# Nanobody interface with a Priestia branched-chain amino acid aminotransferase

## Sequences and site

Target, branched-chain amino acid aminotransferase from Priestia (possibly a single domain): MLKENVMKMLEEKQTAQDSIELYKDEIAYINEKELIFGGSVKETDSYTRFFDAYIERVNKETEEMIAEETPSNFLDKPLSFLKENMEEFAYIESPLFEMIGVEGVTLELDDVFRYYNVLLGLKVQKKWHDVIKTYLSEQINGGKFELSFNGNDGLWDINFALDGVQGFHEGMSIGEAYKLIYTFLFNLVAQTEK

Starting nanobody (VHH): QVQLVESGGGLVQPGGRLRLSCAASGFDIEYKNMQWYRQSPGTERELVAAISHDGSDIDYGDSVKGRFTISRDNAKTTVYLEMNSLKPEDTATYYCSARLYEFTYWGRGTQVTVSS

Structure prediction before any mutation:
């Protein structure tokens, strides 16, 4: 559950001296759920929280890895890197995505409709179908998403156009895109609680 | 398990018409974009047509625009390709596909042959 995972993260990161740096939406969640822990938080907008991620570039057609990327270098690249390299996708695994039940995130330029496509598996029970569909429909301009439940894995297969998410702009870095994707998905998962 | 099965291919004369079907099983196509591709011997696979899950976005390869029409019937879990004004260069194996999180799924294809 998101609540337990957020509490675990807070407990693991707290120190007697330093505030835990969190995104605005995480702080709002902590306040709304009245979560109590033995430290303090402060807001950040930095994608350096992804610096411990695993990132690879993969060829779409051959499915062979092109390179494993160092986050501190790769996240600074413009999102348009993916437009200039349409034969590739970028794949990320991160403790942040893991905390919200997201196995990994693929980011690519869609070959057909030419928007920045976000592809992920979400570990949420099938009973939350209408909540997930409604969130995607309401929060993505133009309603450009795909949704399918894989009963074998217990995962939602979700694809959506990043271009339709509030906060998107063409000048974003890849790191800023992952931050936007994370906060978008964090808010989705927060709605799959009672 | 995800499965895509194409049908409706065959031999037709230039200027003729065919209608291809792609029956999907193992997933609900209601929220999935679907595509038709084709491949001739000695060439790379090329996009023929694509349709978004709600039908609001449709794209065609340049060589088939105005002659081919993609459509979907989500209640029957089926995608169609109506092919008109067929030319010898349309001869190919036609594949239905869907892009899921980890994989692109492909049908086994249906052969279309346009010759006099």
């Amino acid at each position: 559950m998101l609540k337990e995972n957020v509490m675990k993260m807070l407990e693991e990161k707290q120190t007697a001296q330093d505030s835990i740096e969190l995104y605005k939406d995480e702080i709002a969640y902590i306040n709304e759920k009245e979560l109590i822990f033995g430290g303090s938080v402060k807001e950040t907008d930095s994608y350096t929280r992804f610096f411990d991620a695993y990132i690879e570039r993969v060829n779409k057609e051959t499915e062979e890895m092109i390179a494993e990327e160092t986050p501190s270098n790769f996240l600074d690249k413009p999102l348009s890197f993916l437009k200039e390299n349409m034969e590739e996708f970028a794949y990320i695994e991160s403790p942040l995505f893991e905390m919200i039940g997201v196995e990994g995130v693929t980011l690519e330029l869609d070959d057909v409709f030419r928007y920045y496509n976000v592809l992920l598996g979400l570990k949420v029970q099938k009973k939350w179908h209408d909540v997930i569909k409604t969130y995607l429909s309401e929060q993505i301009n133009g309603g450009k998403f795909e949704l399918s439940f894989n009963g074998n894995d217990g995962l939602w297969d979700i694809n959506f156009a990043l271009d339709g998410v509030q906060g998107f702009h063409e000048g974003m870095s890849i790191g800023e895109a992952y931050k936007l994707i994370y906060t978008f998905l964090f808010n989705l998962v927060a709605q799959t609680e009672k | 398990q995800v499965q895509l099965v194409e049908s409706g291919g065959g031999l037709v004369q230039p200027g003729g018409r065919l209608r291809l079907s792609c029956a999907a099983s193992g997933f609900d196509i209601e929220y999935k974009n679907m595509q038709w591709y084709r491949q001739s011997p000695g060439t790379e696979r090329e996009l023929v047509a694509a349709i978004s899950h709600d039908g609001s976005d449709i794209d065609y390869g340049d060589s088939v625009k105005g002659r081919f029409t993609i459509s979907r019937d989500n209640a029957k879990t089926t995608v169609y390709l109506e092919m008109n004004s067929l030319k010898p260069e349309d001869t190919a194996t036609y594949y239905c596909s869907a892009r899921l999180y980890e994989f692109t799924y492909w049908g086994r294809g249906t052969q279309v042959t346009v010759s006099s």

Residues are numbered sequentially along each chain, not by an antibody scheme. All structures and binding outcomes here were computed, and none was checked by experiment.

In the starting model, the nanobody's CDR1 lay along target strand residues F145 to S148, next to helix residue K133. CDR2 and framework residue L47 covered target V112 and F113, with CDR2 also reaching G143 and K144. CDR3 rested on target L119 to G121, near the acidic E108 and D157.

All mutations were in the nanobody. Each variant was made from, and compared with, the best design at that point, called the parent.

## CDR3 and the acidic sheet

The first variant was F27W+Y101L+E102G. F27 had grazed target S148 and E102 had no steady contact, while Y101 had packed against target G104, L119 to G121 and D157 and hydrogen-bonded to the G104 backbone. The combination was predicted to be severely damaging. No reliable binding pose emerged. Losing the well-engaged tyrosine may have contributed, but the three effects could not be separated.

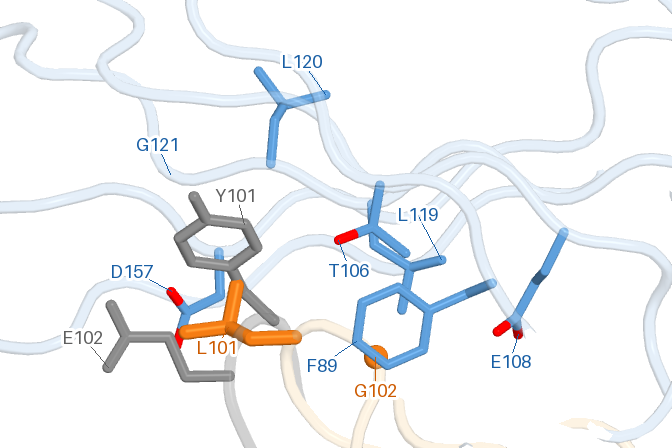
Y101L and E102G near target E108, L119 and D157, with old side chains in gray, new ones in orange and target residues in blue. Here and below, any dashes link polar atoms that lie close in one sampled model; a bond that most other predictions lack is treated as absent in the text.

Y101R replaced the same tyrosine on its own. This variant was a better predicted binder and became the parent. The arginine still packed against target L120, G121 and D157 and added salt bridges to D153 and D157. A long, positive side chain probably suited this acidic patch enough to offset the lost G104 hydrogen bond and some lost CDR1 contacts.

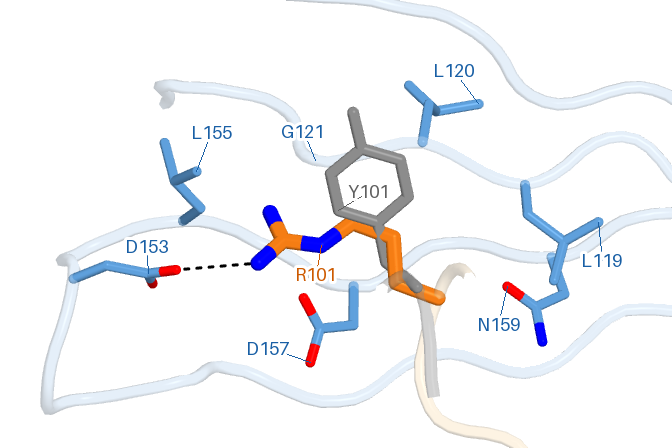
Y101R with target L120, G121, D153 and D157.

Y31F+I58V+R101Y exchanged that salt-bridging arginine for tyrosine again. Y31 had packed on target K133, F145 and L147, with a backbone-to-backbone hydrogen bond to L147, and I58 had only brushed target F113. The result was a far poorer predicted binder, with no dependable pose. Since the starting design had docked with Y101, the other mutations probably shared responsibility.

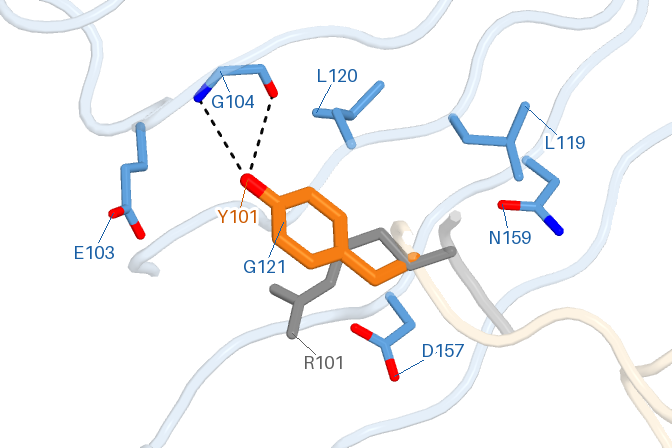
R101Y with target G104, L119, L120 and D157.

R99K altered a CDR3 residue that formed a salt bridge with target E108 and packed on L119. It was predicted to be advantageous and was carried forward. Lysine kept both interactions, and nanobody H53 gained packing on target F145. The smaller charged group may have fitted more easily, though the local contacts did not explain the gain.

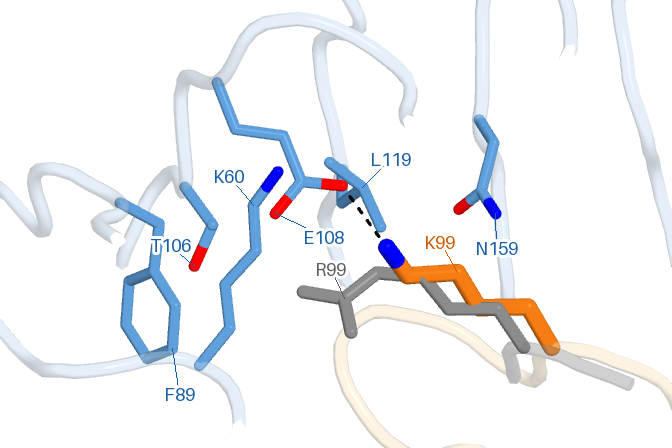
R99K with target T106, E108 and L119.

E102V came next, at a position that had just skimmed target L119. It gave a poorer predicted binder and was dropped. The valine packed on target T106, so a new contact was no guarantee of improvement, and the cause of the decline was unclear.

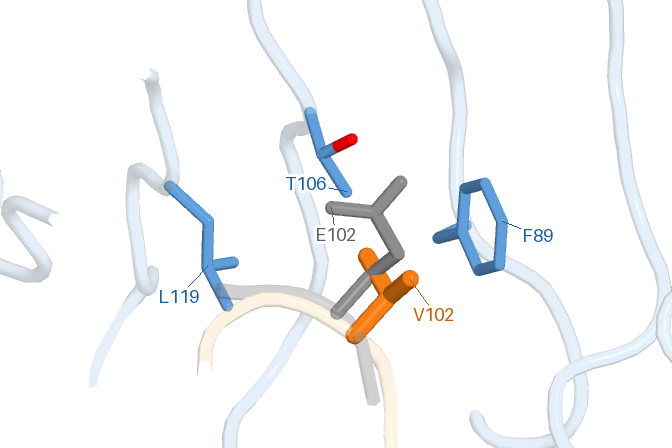
E102V with target F89, T106 and L119.

Y31V+K99D+R101K changed the tyrosine lying on target K133, F145 and L147, along with the residues paired with target E108 and with D153 and D157. Predicted damage was heavy, and the pose shifted. K101 still reached target D157, but V31 had no steady contact, D99 sat close to the like-charged target D110, and CDR1 lost several interactions with target E146. Charge repulsion and loss of the aromatic ring were both plausible causes.

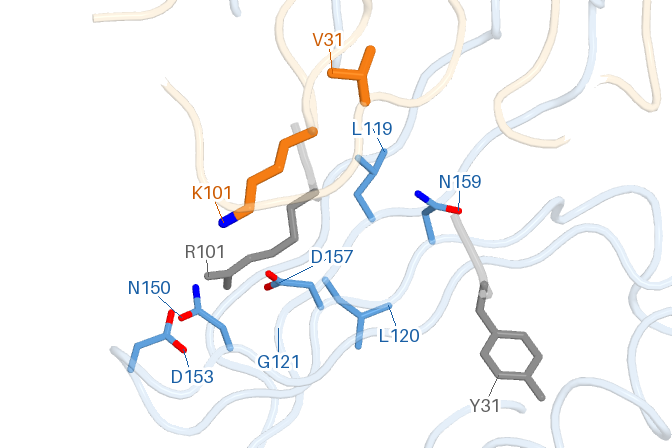
R101K and Y31V, with target L119, D153 and D157 among the residues drawn.

## Around target E146 and F113

K32Q+D59E+L100I touched all three CDRs. K32 had packed on target E146 and formed a salt bridge with it, whereas D59 had been marginally in contact with target V112 and F113, and L100 with S148 and D157. Together they made a better predicted binder, which became the parent. Q32 stayed against target E146, E59 packed on F113 and I100 packed on D157. The added packing may have outweighed the lost salt bridges from K32 to target E146 and from R101 to target D153, but no single mutation could be credited.

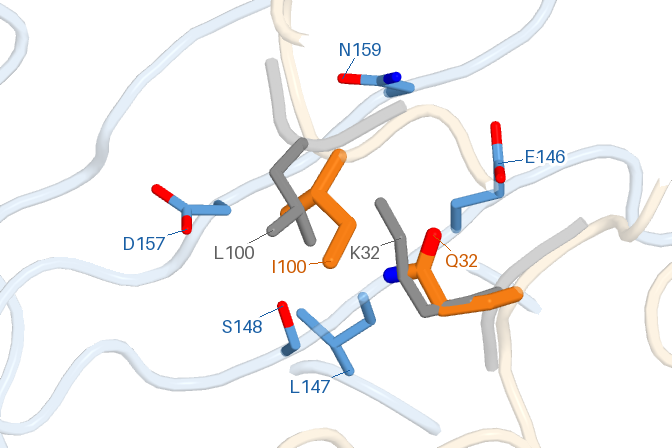
K32Q and L100I with target E146, S148 and D157.

A50I enlarged a small CDR2 residue that rested against target F113. This single mutation was predicted to be highly damaging. Isoleucine still touched the ring, but nanobody N33 lost its own packing there, suggesting that the branched side chain crowded a tight space.

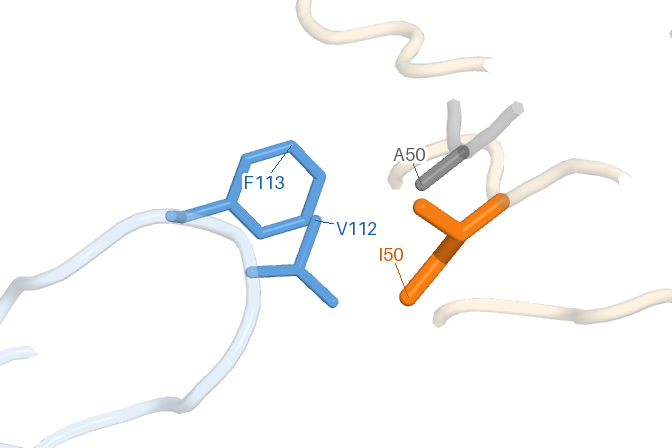
A50I with target V112 and F113.

A50G+R101Y removed the methyl group facing target F113 and replaced the arginine, which by then had both a salt bridge to target D157 and a backbone hydrogen bond to N159. This variant was a much poorer predicted binder. G50 hardly reached target V112 and F113. Y101 packed on target L119, L120 and D157 without either polar interaction, and I100 lost its packing on D157. The earlier single mutation at 101 suggested that tyrosine explained some of the decline, so the cost of glycine remained uncertain.

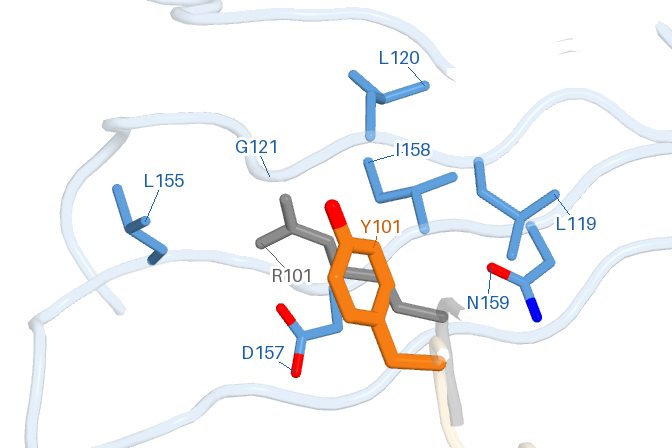
R101Y with target L119, L120, D157 and N159.

## CDR1, CDR2 and the target's strand edge

Y31W+F103L enlarged the ring lying on target K133, F145 and L147 and changed a CDR3 residue that faintly touched target E63. The pair was predicted to be tolerated, with essentially no change, and the parent was retained. W31 preserved the packing and the backbone bond to target L147, while L103 stayed peripheral. Position 31 apparently had room for another large aromatic.

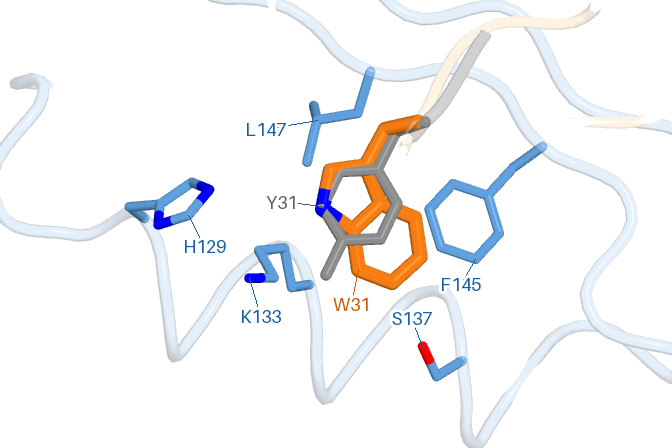
Y31W with target H129, K133, F145 and L147.

In Q32E+D54N+I58V, the mutated glutamine had packed on target E146, while D54 and I58 had lain at the fringes of target G142 and F113. The outcome was a far poorer predicted binder that could not be placed with confidence. A glutamate next to target E146 could have been repelled, although that mutation was never examined alone.

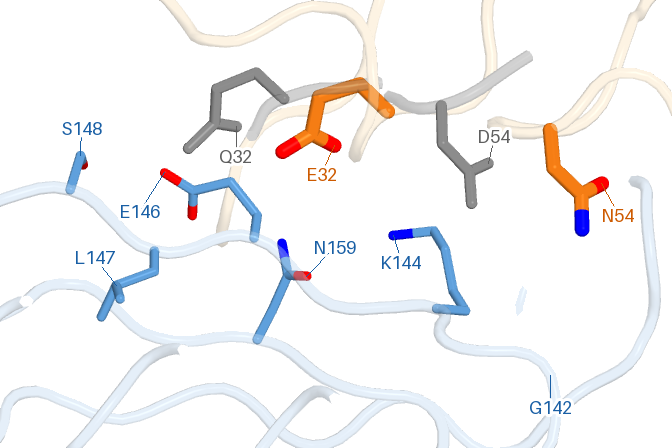
Q32E and D54N with target G142, K144 and E146.

S56G+I58V+R101K combined two CDR2 positions, lightly touching target G142 and F113, with the arginine paired to target D157. These mutations were predicted to be very damaging, again leaving no trustworthy pose. Lysine kept the charge but may not have reproduced arginine's broad packing. Every variant containing I58V had lost its pose, which cast suspicion on that mutation without isolating it.

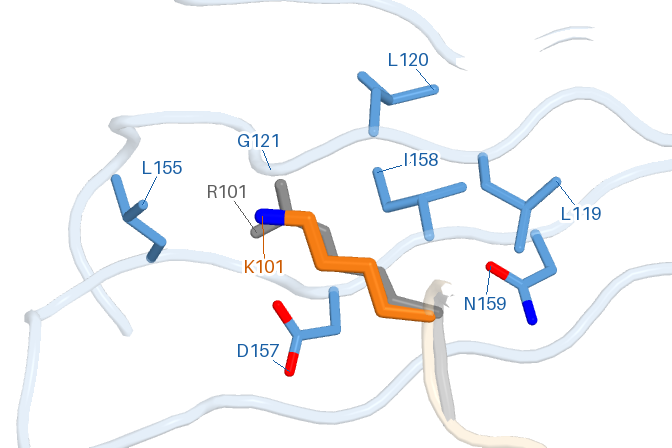
R101K with target L120, G121, D157 and N159.

I29F+H53R changed a CDR1 residue with no steady target contact and a CDR2 residue that packed on target F145 and hydrogen-bonded to the backbone of G143 and F145. The pair was predicted to be advantageous and passed into the parent. R53 kept the histidine's interactions, and F29 still made no steady contact. Nearby, nanobody D28 gained packing on target S148 and a hydrogen bond to the F149 backbone, while Y31 traded target F145 for H129. CDR1 may have settled into a better position, though either mutation could have been responsible.

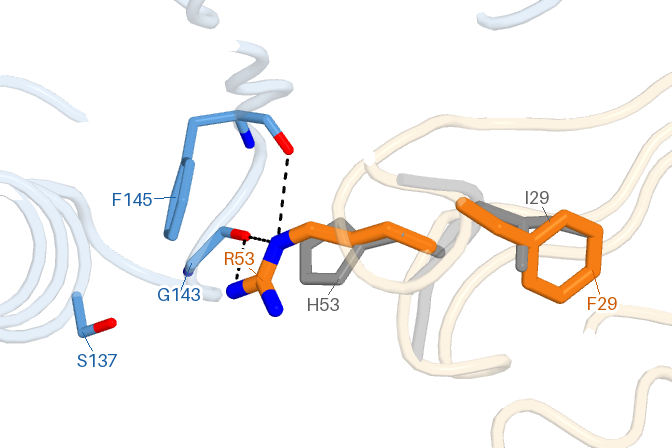
H53R and I29F with target S137, G143 and F145.

Y31H+I58P+R101P replaced the tyrosine now against target H129, K133 and L147, the isoleucine skimming F113 and the arginine bound to D157 and N159. A far poorer predicted binder resulted, without a credible pose. Proline lacks both a charge and a backbone NH, and it restricts the chain, so it could have disrupted either CDR2 or CDR3.

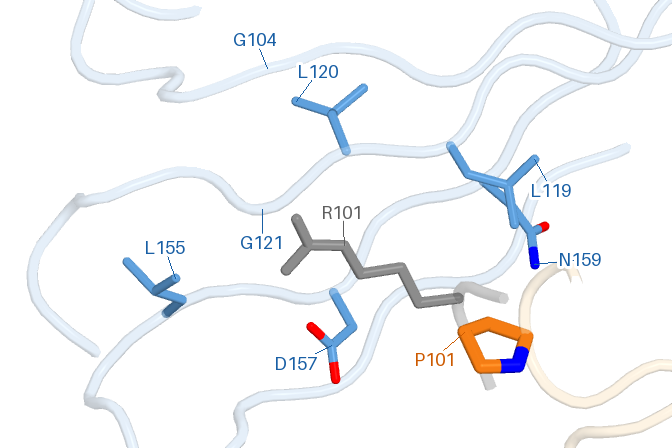
R101P with target L119, G121, D157 and N159.

F27N+D28N+Y31H was confined to CDR1. F27 had grazed target S148, D28 had engaged S148 and the F149 backbone, and Y31 had lain on H129, K133 and L147. The predicted effect was strongly damaging, and no reliable pose was found. Swapping two large rings for smaller polar groups may have undermined both the loop's shape and its packing.

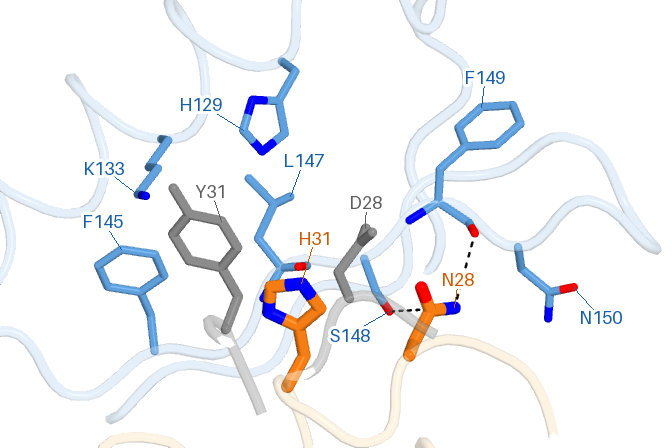
Y31H and D28N with target H129, K133, L147, S148 and F149.

## Contacts spanning the site

S52T+S56K+K99T involved a serine just touching target F113, another with no steady contact, and the lysine paired with target E108. This variant was a poorer predicted binder. T52 packed on target F113 and K56 found no steady partner, while T99 only brushed target E146. Loss of the E108 salt bridge was the likeliest cause.

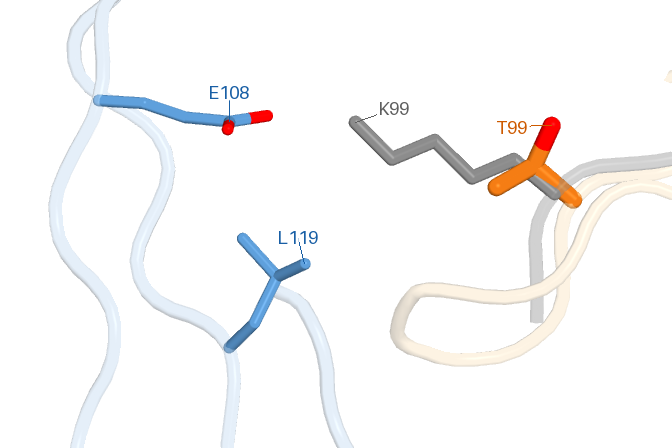
K99T with target E108 and L119.

F27L+Y31T+N33I changed the phenylalanine near target S148, the tyrosine on H129, K133 and L147, and an asparagine that packed on F113 and E146 with a backbone hydrogen bond to E146. The set was predicted to be severely damaging. T31 and I33 kept their backbone bonds and much of the packing, but L27 had no steady contact. D28 left target S148 and F149 for H129, and R53 lost its bond to the target F145 backbone. New contacts, including a salt bridge from E30 to target K133, apparently did not make up for the rearrangement.

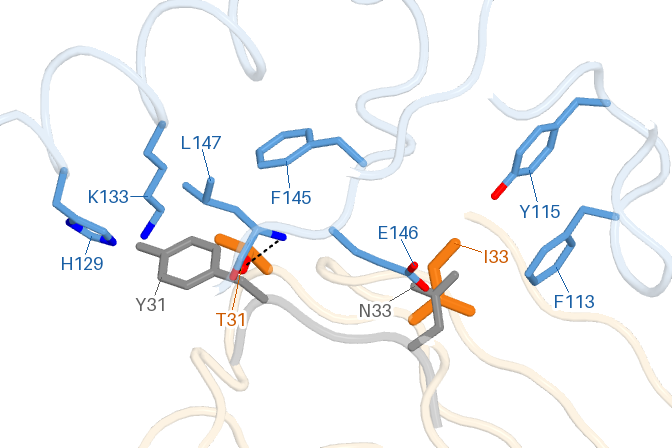
Y31T and N33I with target F113, K133, E146 and L147.

## What the predictions favored

The best design carried I29F+K32Q+H53R+D59E+R99K+L100I+Y101R. It was a far better predicted binder than the start, with a confidently modelled interface.

Its sequence: QVQLVESGGGLVQPGGRLRLSCAASGFDFEYQNMQWYRQSPGTERELVAAISRDGSDIEYGDSVKGRFTISRDNAKTTVYLEMNSLKPEDTATYYCSAKIREFTYWGRGTQVTVSS

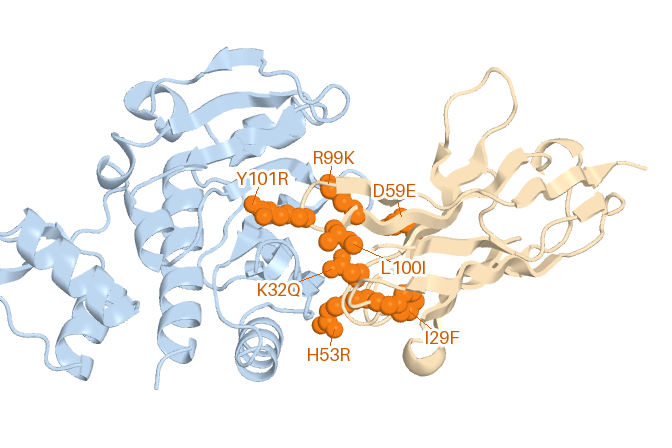
The final complex, with the target in pale blue, the nanobody in pale orange and side chains differing from the start as orange spheres.

The clearest preference was for positive CDR3 residues facing the target's acidic sheet: lysine at 99 for E108 and arginine at 101 for D157, each supported by a single mutation. I100 packed alongside them.

At the strand edge, the predictions favored backbone hydrogen bonds from nanobody positions 31 and 33 to target L147 and E146, with a large aromatic at 31, either tyrosine or tryptophan. D28, Q32 and R53 added hydrogen bonds to the target backbone. At target V112 and F113, they favored a small alanine at 50, surrounded by N33, L47, D57 and E59, with D57 also pairing with target K144.

The mutations to avoid on direct evidence were A50I and E102V. Variants with an acid at 32 or 99, a smaller residue at 31, or a replacement for F27 or I58 were also much poorer predicted binders, but those changes only ever appeared in combination.